Researcher: What surface does this nanobody cover on its target, the Flavobacterium auto-transporter adhesin head GIN domain-containing protein?

Target sequence: MDTSNLKNKTIFLFILILMGCKREYTCKEYVLSYNYTSLQIERINENEIKNLRFFVKRNDSIINKGHLEVIEKLSKNRTLVKFKFFKVDTIYKTDTIYLNLKNASHYITGTEEVCVETTVGAPFIKVYKIDGVEFTEGEGFLKN

Starting nanobody: EVQLVESGGGLVQAGGSLRLSCVASGISIENDIGAWYRQPPGNERDWVATIFGTLLLYADSVKGRFTVSRDNAKNTLYLQMNSLEPEDTATYYCWDFDDEIWGQGTLVTVSS

Co-folded model of the target and the binder:
């Protein structure tokens, strides 16, 4: 049985099937419950994290502030944290979150939900930019 | 009771300098947000500057000319304004985010 010709036709048909049907697009240029949004912090202990503060600028106004809460220690050098806002925690794509660490300052922008259209649904992921670099939620990290 | 008292405003020629003070009582400014706003005559209040720990932020119109600072021992927020322009004419306020209160303001007039 000659499998080389069948394999070529099968690979071509399989490639056409794999090439179809995935689309990524922005579903929402905001996140309603940013308290559930996480990121990592490098080289900082949990006691120092308790003293970290952030604020939110929208247009030319300060509209919110808060602190970080530890979710878990991932390694010696990395700790996973989430936001805890003082007020309503809706964050828009054009908002800027300013954070001070012990040895560095950072800003977060570009918050949005990105949908992946598939044949079974359109799941979404949260993304944000730290200092202009885009990350999937939870994978962004702040260097101290 | 939280109070904010601004001072240091006055009449100054373009190119001159002023230093504004905001004395806070009833709240500690250490490790909290300190902010300056200004209201030009007949206009809305505009954000000017924020100090948050070691982070200093400025509106584009004042960046490089204004410096915000604080003295934790005196519980006082400062705004050093250099190279003043007629467009900087406004009543300057410090503002407390937590209580959403303003001081009475201090008038700065920059003459050409």
């Amino acid at each position: 049985m000659d499998t080389s010709n069948l394999k070529n036709k099968t690979i071509f048909l399989f490639i056409l099937i794999l090439m179809g049907c995935k689309r990524e697009y922005t579903c929402k240029e905001y996140v309603l419950s940013y308290n559930y949004t996480s990121l990592q912090i490098e080289r900082i202990n949990e006691n120092e994290i308790k003293n970290l503060r952030f604020f939110v600028k929208r247009n030319d106004s300060i509209i919110n502030k808060g602190h970080l809460e530890v979710i878990e220690k991932l390694s010696k050098n990395r700790t996973l944290v989430k936001f805890k806002f003082f007020k309503v925690d809706t964050i828009y794509k054009t908002d800027t979150i300013y954070l001070n660490l012990k040895n560095a300052s950072h800003y977060i922008t570009g918050t949005e939900e990105v949908c992946v259209e598939t044949t079974v649904g359109a799941p979404f992921i949260k993304v944000y930019k730290i200092d202009g670099v885009e990350f999937t939620e939870g994978e962004g990290f702040l260097k101290n | 009771e939280v109070q904010l008292v601004e001072s240091g405003g006055g009449l100054v020629q373009a190119g001159g300098s002023l230093r504004l003070s905001c004395v806070a009582s009833g709240i500690s400014i250490e490790n909290d947000i300190g902010a300056w706003y200004r209201q030009p005559p007949g206009n809305e209040r505009d954000w000017v500057a924020t100090i948050f720990g070691t982070l200093l932020l400025y509106a584009d119109s004042v960046k490089g000319r204004f410096t915000v600072s604080r003295d934790n021992a005196k519980n006082t927020l400062y705004l050093q304004m250099n190279s003043l322009e007629p467009e900087d004419t406004a009543t300057y306020y410090c503002w407390d985010f937590d209580d959403e209160i303003w001081g009475q303001g201090t008038l700065v007039t920059v003459s050409s």

Modeller: Mostly strands, where the target's hydrophobic Phe55, Ile62 and Tyr98 lie among polar residues such as Asp60, Lys65 and Asn100. Numbering is sequential along each chain and follows no antibody scheme. All structures and effects here come from computation, with none measured by experiment.

Researcher: The first step is G53R, in the binder's CDR2. Is that variant a weaker or stronger partner?

Modeller: Weaker, the predictions suggest, so the starting design remains the reference, our best so far. Binder Gly53 only grazes target Asn100, and the arginine variant has no reliable placement, so the cause stays unclear.

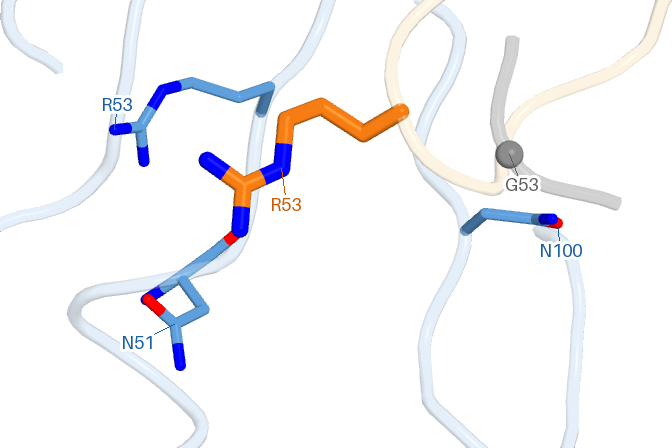
G53R near target Asn51, Arg53 and Asn100, with the old side chain gray, the new one orange and target residues blue. Dashes in these pictures mark polar contacts in a single prediction; the discussion ignores those that don't recur across predictions.

Researcher: Would you expect I33L, in CDR1, to destabilise the complex?

Modeller: No, it is predicted to stabilise it, and becomes the reference. Binder Ile33 rests against target Phe55 and Ile62, while leucine meets Phe55 and Lys65. Moving the branch away from the backbone may improve the fit. Other contacts shift too: binder Tyr37 gains a hydrogen bond to the backbone of target Ile62, while binder Phe52 trades target Phe55 for Lys65 and loses its backbone hydrogen bond to target Asn100.

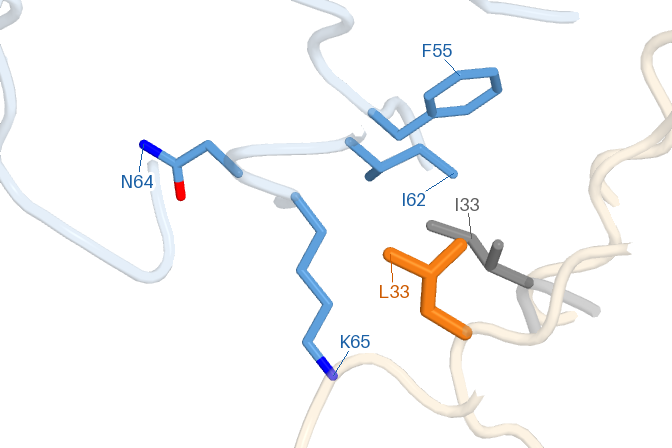
I33L with target Phe55, Ile62, Asn64 and Lys65.

Researcher: Is G34T, also in CDR1, enhancing, neutral or detrimental for affinity?

Modeller: Enhancing, as modelled, and it joins the reference. Neither residue keeps a lasting contact with the target, so the effect is probably indirect, perhaps from restraining a flexible backbone. Binder Leu33 now reaches target Ile62, although the Tyr37 hydrogen bond disappears, as does a salt bridge from binder Asp32 to target Lys65.

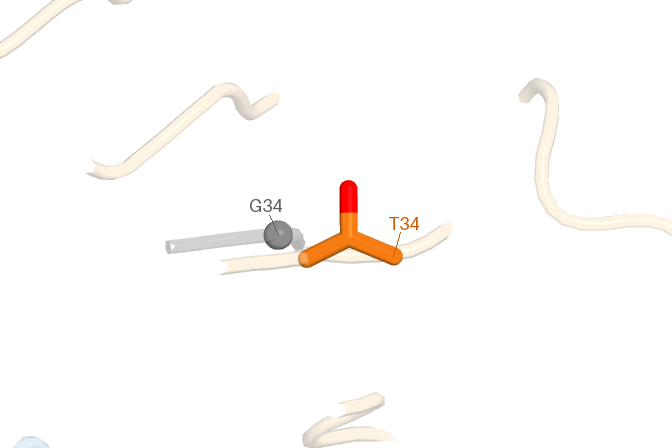
G34T, with no target residue close enough to draw.

Researcher: Does N31S, in the same loop, make a weaker or stronger partner?

Modeller: Apparently neither, by prediction, and the reference stays. Asparagine and serine both just brush target Lys65, which suggests little is at stake.

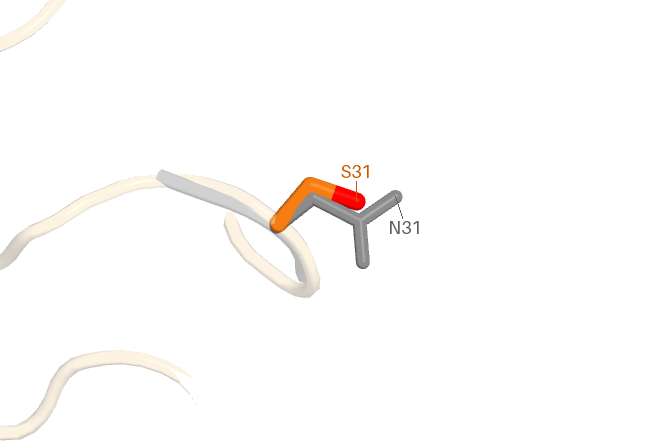
G34's neighbourhood replacement N31S, with no target residue close enough to draw.

Researcher: Would L33I, restoring the original residue, destabilise the complex?

Modeller: Yes, the computed loss is large, so leucine stays. It touches target Phe55, Ile62 and Lys65, whereas the isoleucine variant cannot be placed with confidence, leaving no contacts to compare.

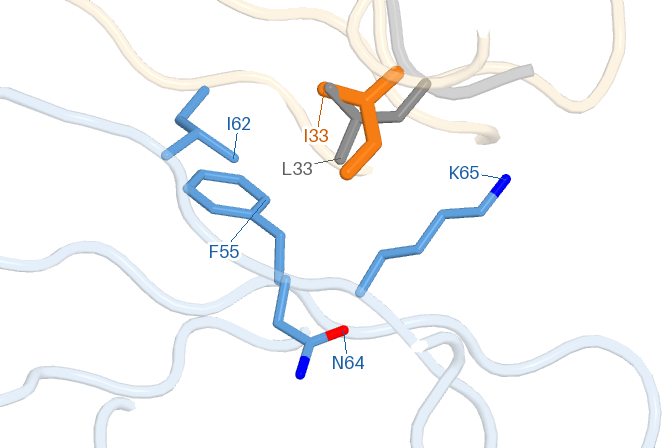
L33I with target Phe55, Ile62, Asn64 and Lys65.

Researcher: How would you classify the effect of L33Y on affinity?

Modeller: Strongly detrimental in the predictions, and the reference holds. Tyrosine may be too bulky for leucine's place among target Phe55, Ile62 and Lys65, but there is no dependable structure to confirm that.

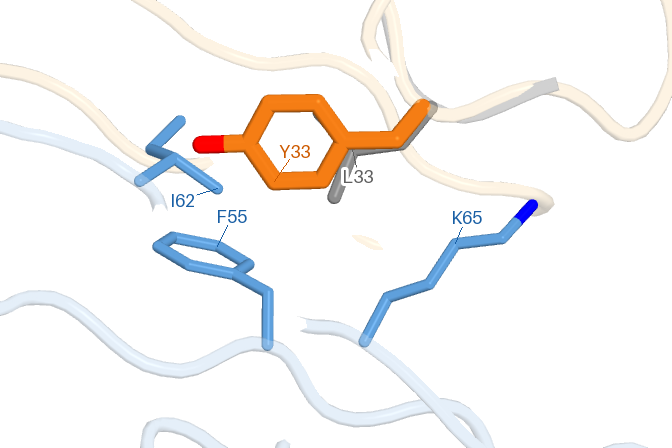
L33Y laid onto the earlier design's pose, with target Phe55, Ile62 and Lys65.

Researcher: Is the L57V variant, changed in CDR2, a weaker or stronger partner?

Modeller: Much stronger, as computed, and it becomes the reference. Valine lies against target Phe55 and Tyr98 just as leucine does. The gains are in the binder's framework: Tyr37 hydrogen-bonds to the backbone of target Asp60, and Trp47 settles against that same residue. The shorter side chain may let the nanobody sit closer while keeping its hydrophobic contacts.

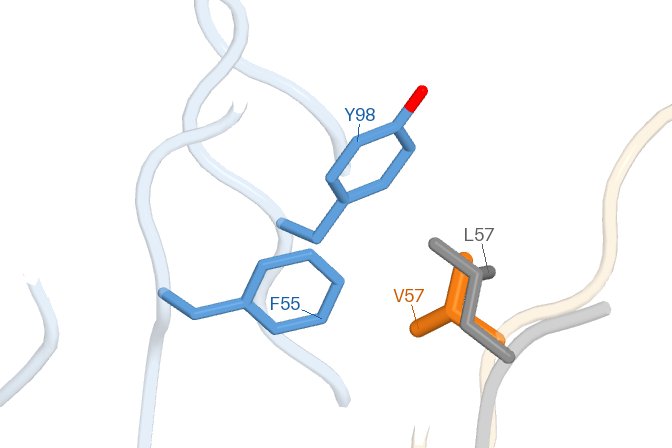
L57V with target Phe55 and Tyr98.

Researcher: Would you expect L55F, also in CDR2, to destabilise the complex?

Modeller: Yes, severely in the model, so it is dropped. Binder Leu55 contacts target Phe54, Phe55, Leu99 and Asn100. The new ring keeps those and adds target Arg53 and Tyr98, so the contacts do not explain the loss. Perhaps the rigid ring fits awkwardly despite touching more.

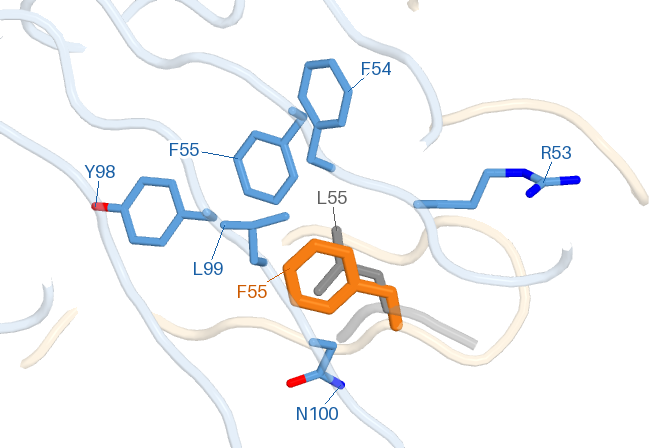
Binder L55F with target Arg53, Phe54, Phe55, Tyr98, Leu99 and Asn100.

Researcher: Is T50I, in CDR2, enhancing, neutral or detrimental?

Modeller: Highly detrimental to predicted affinity, and threonine stays. Both residues meet target Phe55 and Ile62, but with isoleucine, binder Tyr37 and Trp47 lose their hold on target Asp60. Exchanging a hydroxyl for a larger ethyl group may nudge the framework away.

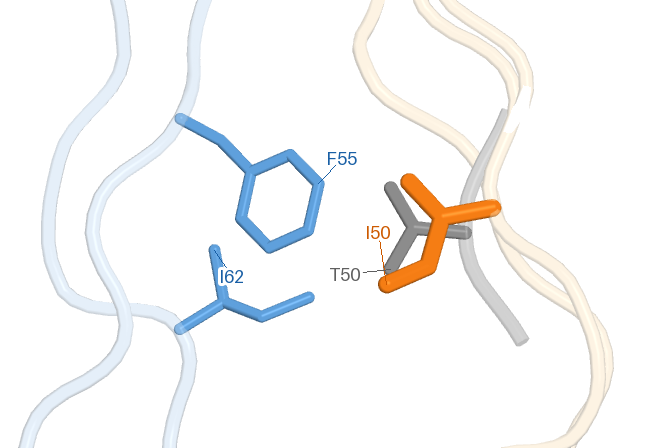
T50I with target Phe55 and Ile62.

Researcher: Does F97D, in CDR3, give a weaker or stronger partner?

Modeller: Far weaker, by prediction, leaving the reference unchanged. Binder Phe97 spreads across target Ile62, Ile63, Asn64, Lys65 and Phe86. Aspartate retains only Lys65, forming a salt bridge, and binder Trp47 leaves target Asp60. A charge pair apparently cannot make up for the ring's broad packing.

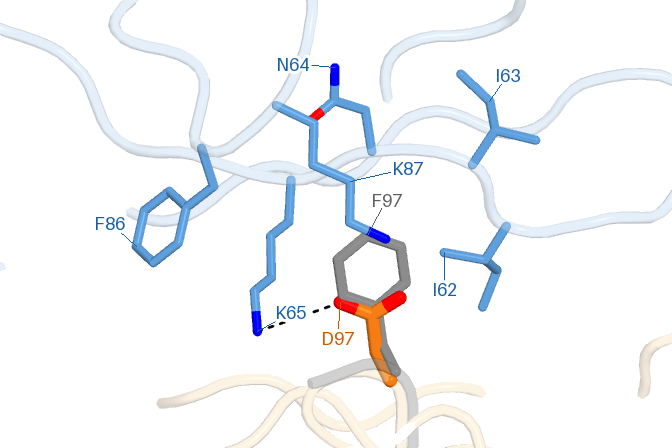
F97D with target Ile62, Ile63, Asn64, Lys65, Phe86 and Lys87.

Researcher: Would the CDR2 replacement L55P destabilise the complex?

Modeller: Yes, it is expected to, so leucine remains. Proline keeps target Phe54 and Phe55 and adds Arg53, but gives up Leu99 and Asn100. New hydrogen bonds link binder Thr54 to target Arg53 and binder Trp47 to target Asp60, yet they seem not to repay the lost reach.

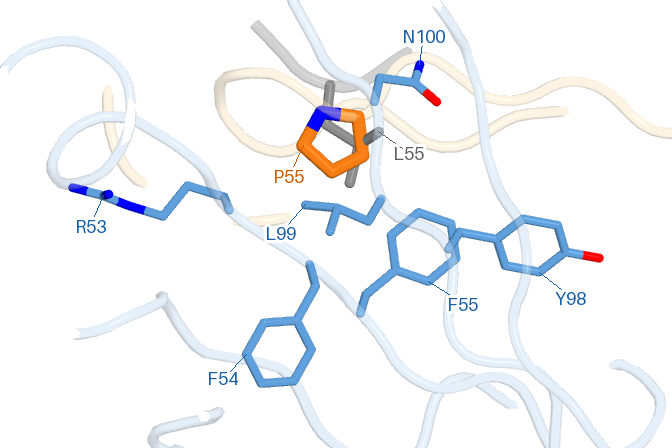
Binder L55P with target Arg53, Phe54, Phe55, Tyr98, Leu99 and Asn100.

Researcher: How would you classify T50Y, in the same loop?

Modeller: Very detrimental to modelled affinity, and it is not kept. Tyrosine still contacts target Phe55 and Ile62, and binder Leu55 gains target Tyr98. However, binder Tyr37 and Trp47 part from target Asp60, as with T50I, which again suggests crowding. Binder Asp46 is also no longer near that like charge, but any relief appears insufficient.

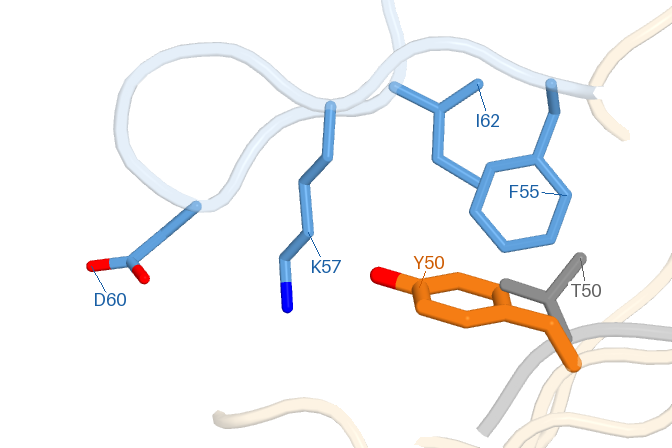
T50Y with target Phe55, Lys57, Asp60 and Ile62.

Researcher: With binder Val57 now present, does L33I make a weaker or stronger partner?

Modeller: Again far weaker in the predictions, so the reference stands. Isoleucine keeps target Phe55 and Ile62 but misses Lys65. Binder Trp47 loses target Asp60, while binder Leu55 gains target Tyr98. Since leucine and isoleucine are isomers, shape probably decides this step.

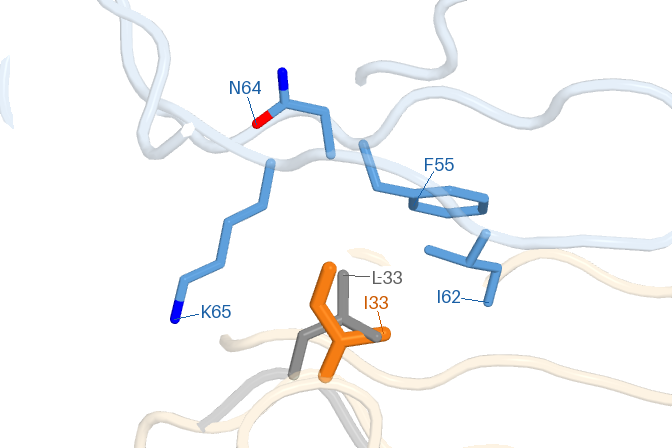
L33I beside target Phe55, Ile62, Asn64 and Lys65.

Researcher: Would you expect N31Y, in CDR1, to destabilise the complex?

Modeller: No, computed stability stays about the same, and the reference keeps asparagine. Tyrosine likewise only skims target Lys65, so this position seems peripheral enough to accept small or large residues.

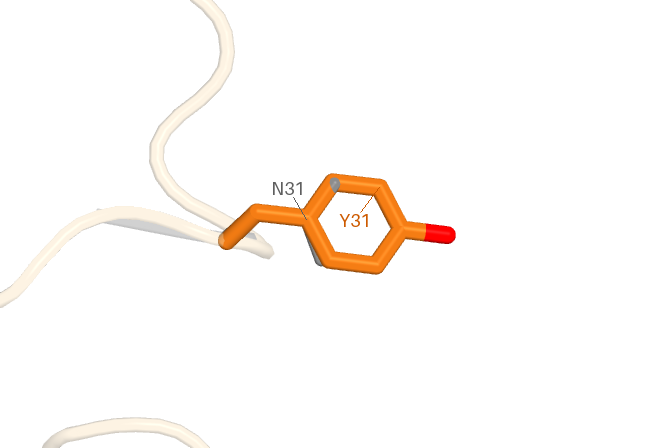
N31Y, with no target residue close enough to draw.

Researcher: Is W95R, in CDR3, enhancing, neutral or detrimental?

Modeller: Sharply detrimental to predicted affinity, so tryptophan stays. Its ring lies against target Ile62, whereas arginine finds no persistent partner. A flexible, charged side chain is probably poor cover for that hydrophobic spot.

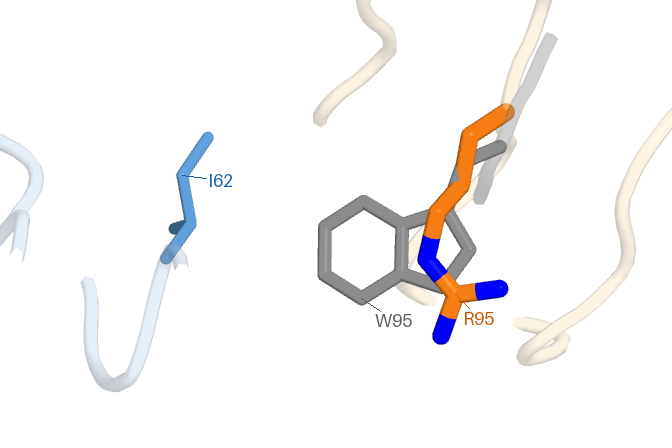
W95R with target Ile62.

Researcher: Which design is best overall?

Modeller: The one carrying I33L, G34T and L57V. It is predicted to bind far better than the start, and its interface is modelled with confidence.

Final nanobody: EVQLVESGGGLVQAGGSLRLSCVASGISIENDLTAWYRQPPGNERDWVATIFGTLLVYADSVKGRFTVSRDNAKNTLYLQMNSLEPEDTATYYCWDFDDEIWGQGTLVTVSS

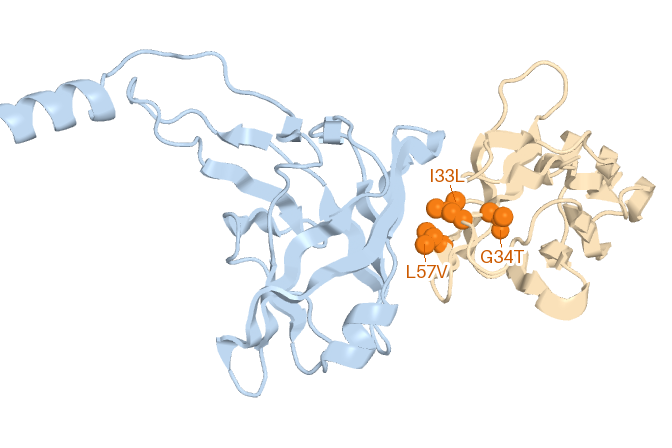
The whole final complex, with the target pale blue, the binder pale orange and the side chains changed by I33L, G34T and L57V as orange spheres.

Researcher: What does this target want from a binder?

Modeller: The predictions favour closely fitted, mostly hydrophobic cover over target Phe55 and Ile62. On the binder, that means leucine at 33 and 55, compact threonine at 50 and valine at 57, and aromatic Trp95 and Phe97. Binder Thr34 seems to help indirectly, while position 31 tolerates both replacements tried. Around this core, binder Tyr37 and Trp47 hold target Asp60, and binder Asp98 pairs with target Lys65, though no step tests those residues directly.

The predictions argue against extra bulk at binder positions 33, 50 and 55, isoleucine at 33, proline at 55, arginine at 53, and trading the CDR3 rings for charged side chains.